Side-chain swaps in a minibinder against an ABM domain-containing protein

A helical tryptophan, touched by the binder's very last residue, was the landmark of this site. The target was an ABM domain-containing protein from Alphaproteobacteria, and its partner was a 94-residue minibinder. Nothing was measured experimentally; all structures and binding effects were computational predictions.

Target sequence: MIVVIGSFRIPPSMVEVVRPVMGEMITASRREEGCIEYAYALDVIDEGLVRVCEKWRDRAALEAHFRTAHIAEWRAQVSALAVSERDLVAHETDEGFYL

Starting binder: GVEAVDPAALAAAIRATKEEAAKELGLKDPDDPKIDMAVKELKPFPRKDGKPSESFLVVFRDPDGKYARLAYHLQVVDGKLKREKIDLEDDLRV

Predicted starting complex, target first:
Amino acid sequence: MIVVIGSFRIPPSMVEVVRPVMGEMITASRREEGCIEYAYALDVIDEGLVRVCEKWRDRAALEAHFRTAHIAEWRAQVSALAVSERDLVAHETDEGFYL
Amino acid sequence: GVEAVDPAALAAAIRATKEEAAKELGLKDPDDPKIDMAVKELKPFPRKDGKPSESFLVVFRDPDGKYARLAYHLQVVDGKLKREKIDLEDDLRV
Repeated sequence: MIVVIGSFRIPPSMVEVVRPVMGEMITASRREEGCIEYAYALDVIDEGLVRVCEKWRDRAALEAHFRTAHIAEWRAQVSALAVSERDLVAHETDEGFYL
Repeated sequence: GVEAVDPAALAAAIRATKEEAAKELGLKDPDDPKIDMAVKELKPFPRKDGKPSESFLVVFRDPDGKYARLAYHLQVVDGKLKREKIDLEDDLRV
């Protein structure tokens, strides 16, 4: 299993403009065969910080995700929206354990 | 307002994009039926350097229509329709 954890930044004034774009990206990504989880979350303290949590069945599923049409759509739109400070790390993990 | 695109200029830009993509895909004929192209209009967004403008995503898919092989962004900037190839492997991936 692949777990992706990280964040990116958008200008705080742009959060509501970017929200529907993020929603489309999340919705499309969740439909991918190998996607187990895909979510963005706004940081409750740091305005403009978007936290990212993803789970993928395997590395091939994550690599396929990067070639999708909705990734291309995301890139075309977010480059105009001044997305910055992208910091995502993929980890190969076991299933973990419940807390 | 929104900076709009001239329909004739858009049609010419889409044609030029298809010709460039055919070359990159190793196809001699841009009208080759193996070329799976889709065009989607994107919603205008505020820009750092100007007013919102119409823009379009042009995507070339693999034979099963599932994955993008090539993608281009067409956008009006200062009255000119610009074409940029999207790097699907760059550090803007999420």

Initially, the binder's terminal Val94 rested against that tryptophan, Trp74, and target Phe8 and Leu88. Binder Phe45 covered a largely hydrophobic helical patch, while Lys40 and Asp90 formed salt bridges with target Glu73 and Arg75, respectively. All swaps were in the binder.

The first candidate, p.Asp90Tyr + p.Leu92Trp + p.Arg93Asp, was predicted to bind worse than the start. It could not be placed reliably on the target. Removing the salt bridge to target Arg75 may have hurt, but the swaps were not tested separately.

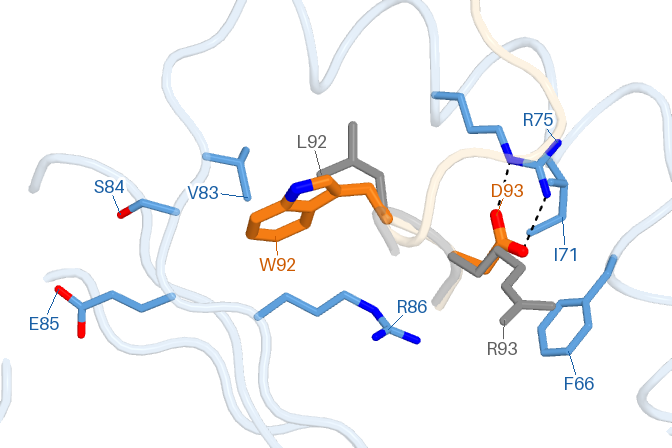
The swaps p.Leu92Trp + p.Arg93Asp near target Phe66, Arg75 and Arg86, with old side chains gray, new ones orange and target residues blue. These views use one predicted model apiece and draw its polar contacts as dashes; the discussion ignores those that don't recur across predictions.

The swap p.Arg93Leu came out ahead in the prediction and became the current lead. Like arginine, leucine touched target Phe66 and made a backbone hydrogen bond to Arg86, but it also reached target Ile71 and Arg75. A nonpolar side chain probably suited this hydrophobic, arginine-bordered patch better than another positive charge.

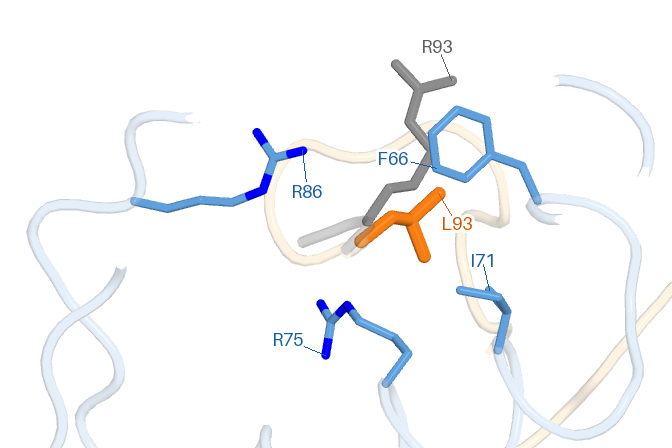
The swap p.Arg93Leu among target Phe66, Ile71, Arg75 and Arg86.

With p.Ala68Asp + p.Leu92Ile came a large predicted loss. Binder Ala68 had shared a backbone hydrogen bond with target Arg67, and Leu92 had contacted target Trp74 and Arg75. Added charge or branching near the backbone could have disturbed these contacts, though no dependable model showed how.

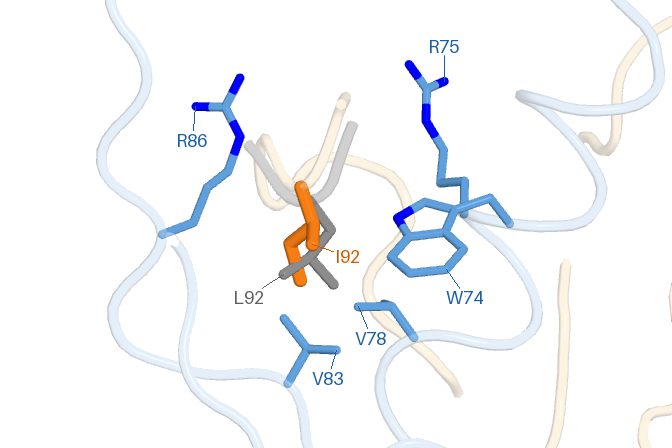
The swap p.Leu92Ile beside target Trp74, Arg75 and Val78.

The combination p.Ile86Met + p.Leu88Phe + p.Leu92Trp was expected to reduce affinity. The original side chains had lain along the target helix bearing Ala72, Arg75 and Ala76. Longer or bulkier replacements may have crowded it, but their placement was uncertain.

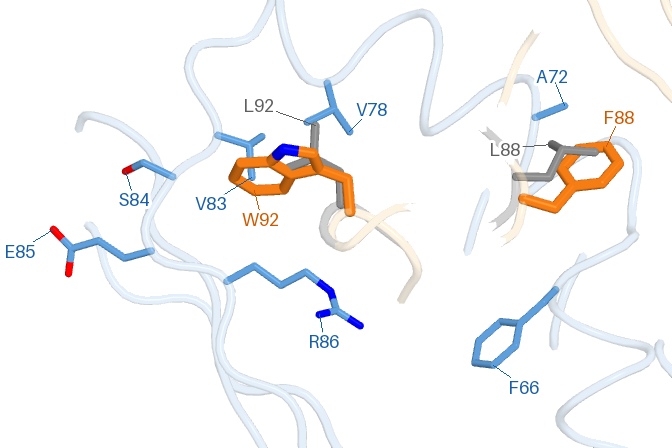
The swaps p.Leu88Phe + p.Leu92Trp near target Phe66, Ala72 and Val78.

Under p.Leu42Phe + p.Leu88Ala, the modelled interface deteriorated sharply. Binder Leu42 had leaned on target Glu73 and Gln77, and Leu88 on target Ala72. Enlarging one leucine while shortening the other plausibly spoiled the fit, although no trustworthy arrangement emerged.

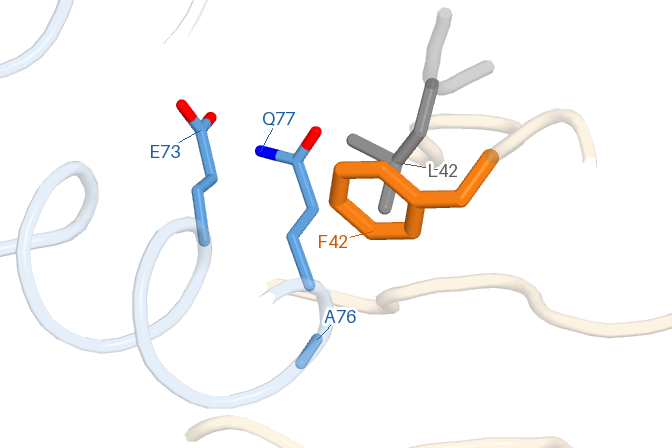
The swap p.Leu42Phe beside target Glu73, Ala76 and Gln77.

On its own, p.Asp91Tyr came out behind in the prediction. Binder Asp91 had made a backbone hydrogen bond to target Arg86, and the tyrosine's position was unresolved. A backbone bond did not explain the preference, though negative charge near arginine may have helped.

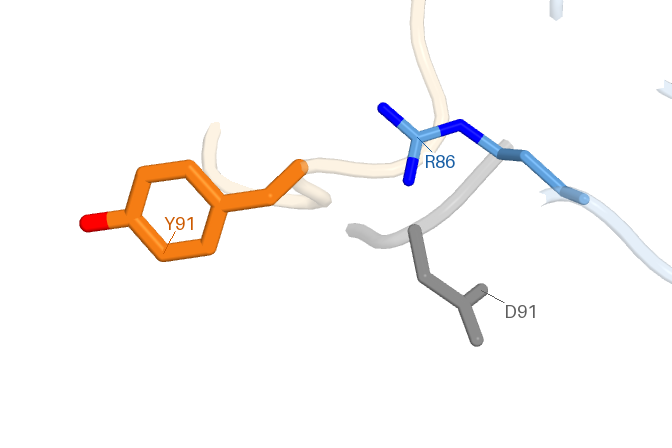
The swap p.Asp91Tyr, overlaid on the earlier pose, beside target Arg86.

The candidate p.Phe45Arg + p.Lys48Trp + p.Val94Leu was predicted to bind far worse. Binder Phe45 had touched target Val17, Val21 and Gln77, Lys48 had met target Ala82, and Val94 had nestled among target Phe8, Tyr40, Trp74 and Leu88. Without a reliable complex, charge on a hydrophobic patch and crowding at the terminus both remained possible causes.

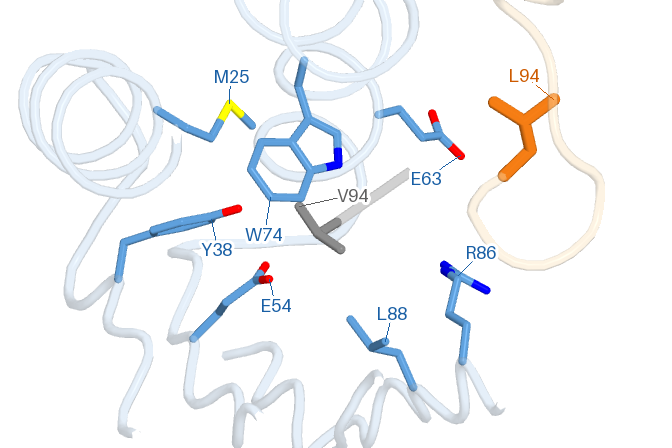
The swap p.Val94Leu, overlaid on the earlier pose, near target Met25, Tyr38 and Trp74.

For p.Phe45Leu + p.Glu89Asp + p.Leu92Phe, the result was a predicted gain, and all three were carried forward. Binder Leu45 exchanged target Val17 for Leu81, staying in hydrophobic company. Binder Phe92 lay against target Trp74 and Val78 instead of Arg75, which Asp89 only grazed. Better nonpolar packing may have outweighed lost contacts with target Ile71, Ala72 and Ala82, but no single swap could be credited.

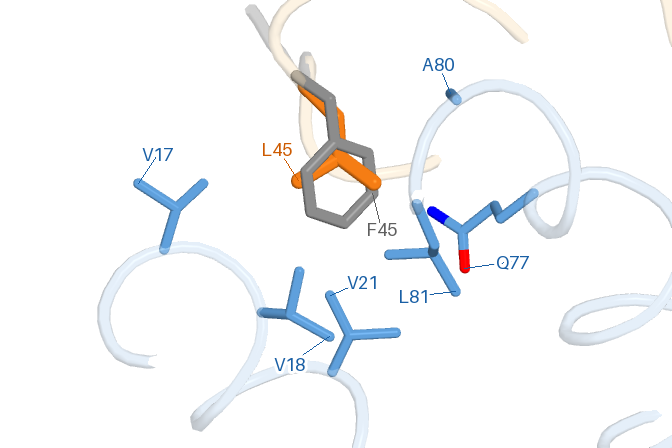
The swap p.Phe45Leu among target Val17, Val21, Gln77 and Leu81.

The pair p.Leu57Lys + p.Asp87Glu was expected to reduce affinity greatly. Binder Leu57, on a strand, had covered target Ala72 and Glu73, whereas Asp87 had merely brushed target Arg75. Burying lysine's charge may have been costly even near a glutamate, though the new geometry was uncertain.

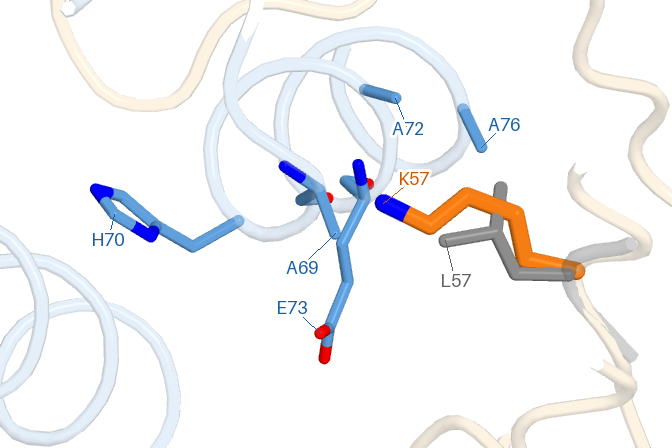
The swap p.Leu57Lys, overlaid on the earlier pose, facing target Ala72 and Glu73.

Next, p.Tyr67Glu + p.Ile86Lys + p.Leu88Phe fell far behind in the prediction. Binder Tyr67 had spanned target Ala64, Arg67 and Thr68, while Ile86 and Leu88 had engaged the helix around target Arg75. No convincing complex formed; replacing packing side chains with charged ones was a plausible cause.

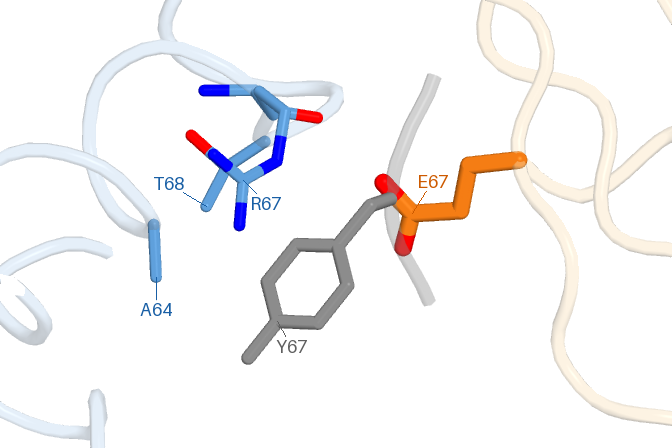
The swap p.Tyr67Glu, overlaid on the earlier pose, near target Ala64, Arg67 and Thr68.

With p.Ala68Val + p.Phe92Ser, the modelled interface improved, and this became the current lead. Binder Val68 kept the backbone bond to target Arg67 and added packing against target Arg67, Thr68 and Ala69. Binder Ser92 traded phenylalanine's packing for a backbone hydrogen bond to target Arg86, and Leu93 left target Phe66. Valine may have filled spare room, although its contribution was not isolated.

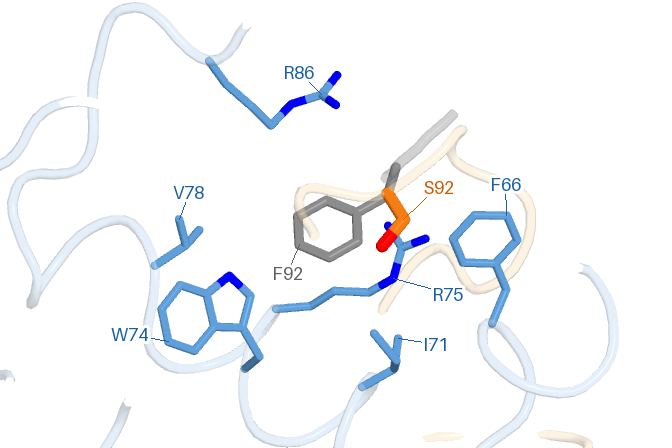
The swap p.Phe92Ser near target Trp74, Val78 and Arg86.

The single swap p.Val68His produced a large predicted loss. Valine had fitted against target Arg67 through Ala69, whereas the histidine variant found no dependable placement. The larger, more polar ring probably fitted poorly where the two backbones met.

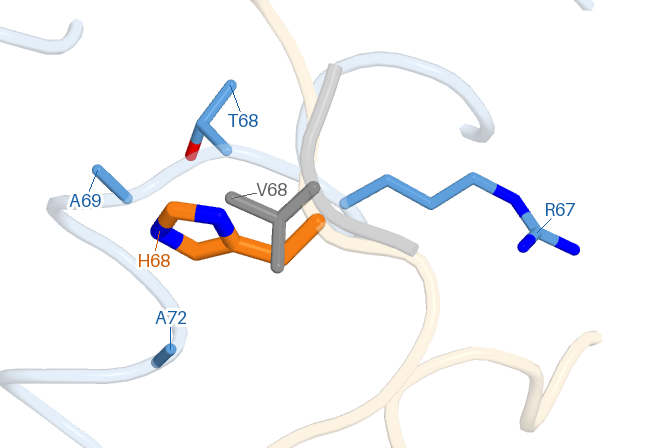
The swap p.Val68His beside target Arg67, Thr68 and Ala69.

The candidate p.Val68Ala + p.Ser92Leu + p.Leu93Lys was predicted to bind much worse. Binder Ala68 retained its backbone bond but lost valine's packing, and Leu92 gave up the bond to target Arg86. Binder Lys93 touched target Phe66 rather than Trp74, returning positive charge to an arginine-rich neighbourhood. Any of these changes could have contributed.

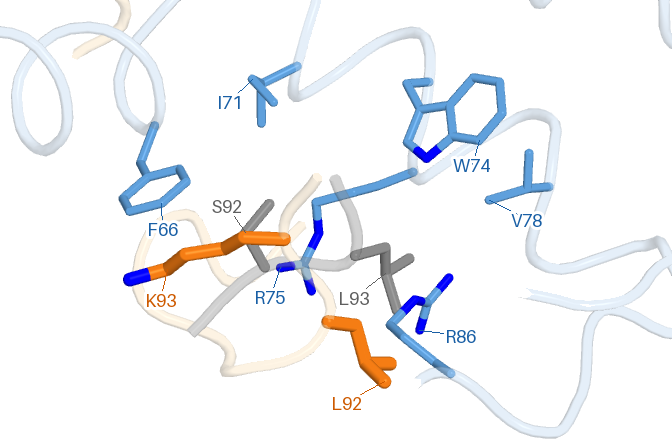
The swaps p.Ser92Leu + p.Leu93Lys near target Phe66, Trp74, Arg75 and Arg86.

On a binder strand, p.His73Tyr was expected to reduce affinity. Both rings touched target Ala76, but only histidine hydrogen-bonded to its backbone. Binder Leu45 also lost target Val21, while Leu88 gained target Ala72. Histidine's polar contact seemed to matter more than extra ring size.

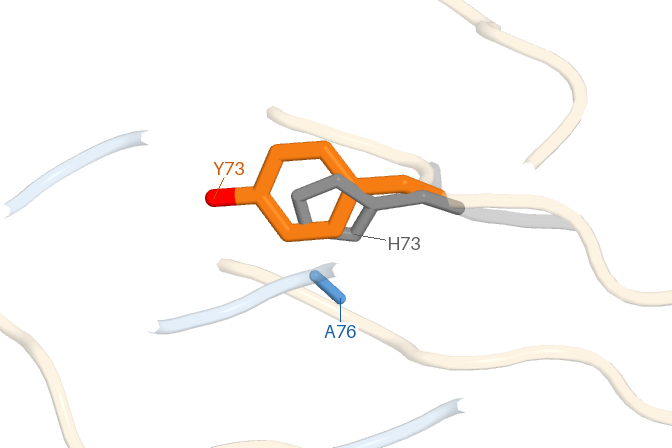
The swap p.His73Tyr against target Ala76.

Together, p.Lys43Ile + p.Arg61Leu were expected to enhance affinity, and both were kept. Binder Lys43 had only skimmed target Gln77; Ile43 made a backbone hydrogen bond to it and settled against target Pro20, Val21 and Glu24. Binder position 61 lost a marginal contact with target Ala69, and Leu93 regained target Phe66. The new loop packing offered a likely, but untested, explanation.

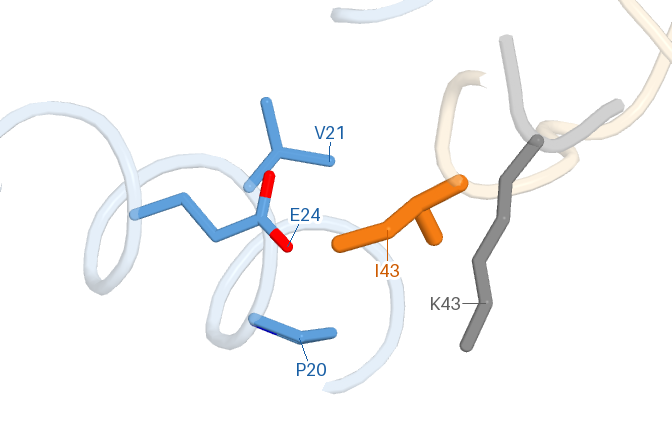
The swap p.Lys43Ile against target Pro20, Val21 and Glu24.

The combination p.Pro30Ala + p.Glu54Arg + p.Gln75Val came out ahead in the prediction and was retained. None of these binder positions touched the target steadily before or after, so contacts did not explain the result.

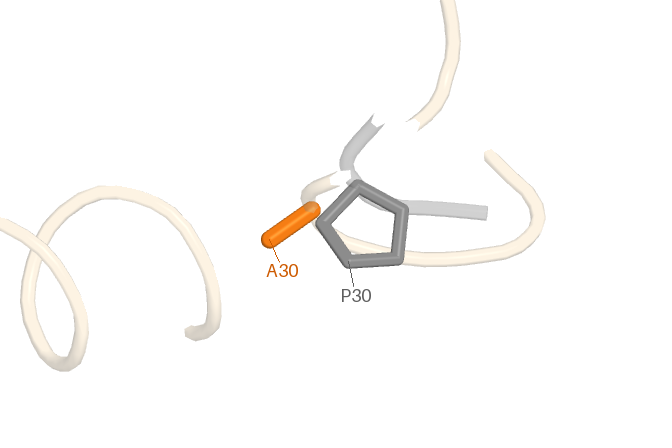
The swap p.Pro30Ala, with no target residue close enough to draw.

That candidate was the best overall, with a confidently modelled interface and far better predicted binding than the start.

Final binder: GVEAVDPAALAAAIRATKEEAAKELGLKDADDPKIDMAVKELIPLPRKDGKPSRSFLVVFLDPDGKYVRLAYHLVVVDGKLKREKIDLDDDSLV

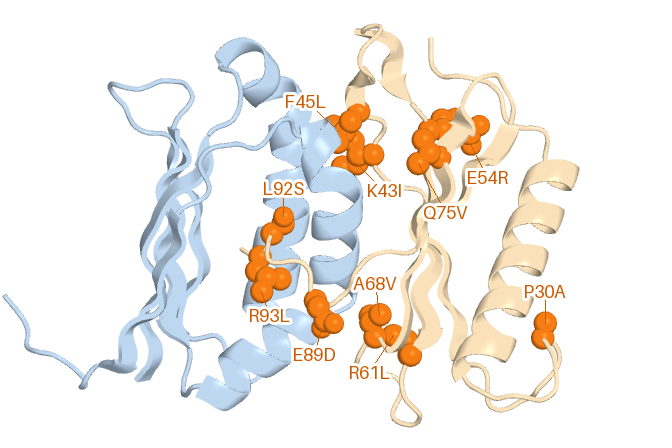
The final complex, with the target pale blue, the binder pale orange and side chains differing from the start as orange spheres.

Overall, the predictions favored aliphatic side chains on the target's helical surfaces: binder Ile43 and Leu45 around target Val21, Leu42, Leu57 and Ile86 along the target's Ala72 to Gln77 stretch, and Leu93 at target Phe66. They favored binder Tyr67 and a compact Val68 near target Arg67, with terminal Val94 among the target's aromatic rings. Polar support came from binder Lys40 pairing with target Glu24 and Glu73, His73 bonding to target Ala76, and backbone bonds between the binder's acidic tail and target Arg75 and Arg86. Binder position 92 showed no simple size rule.

Single swaps argued against histidine at binder position 68, tyrosine at 73 or 91, and arginine at 93. Combined swaps suggested, less firmly, avoiding charge at 45, 57, 67, 68 and 86, and extra bulk at 42, 88 and 94.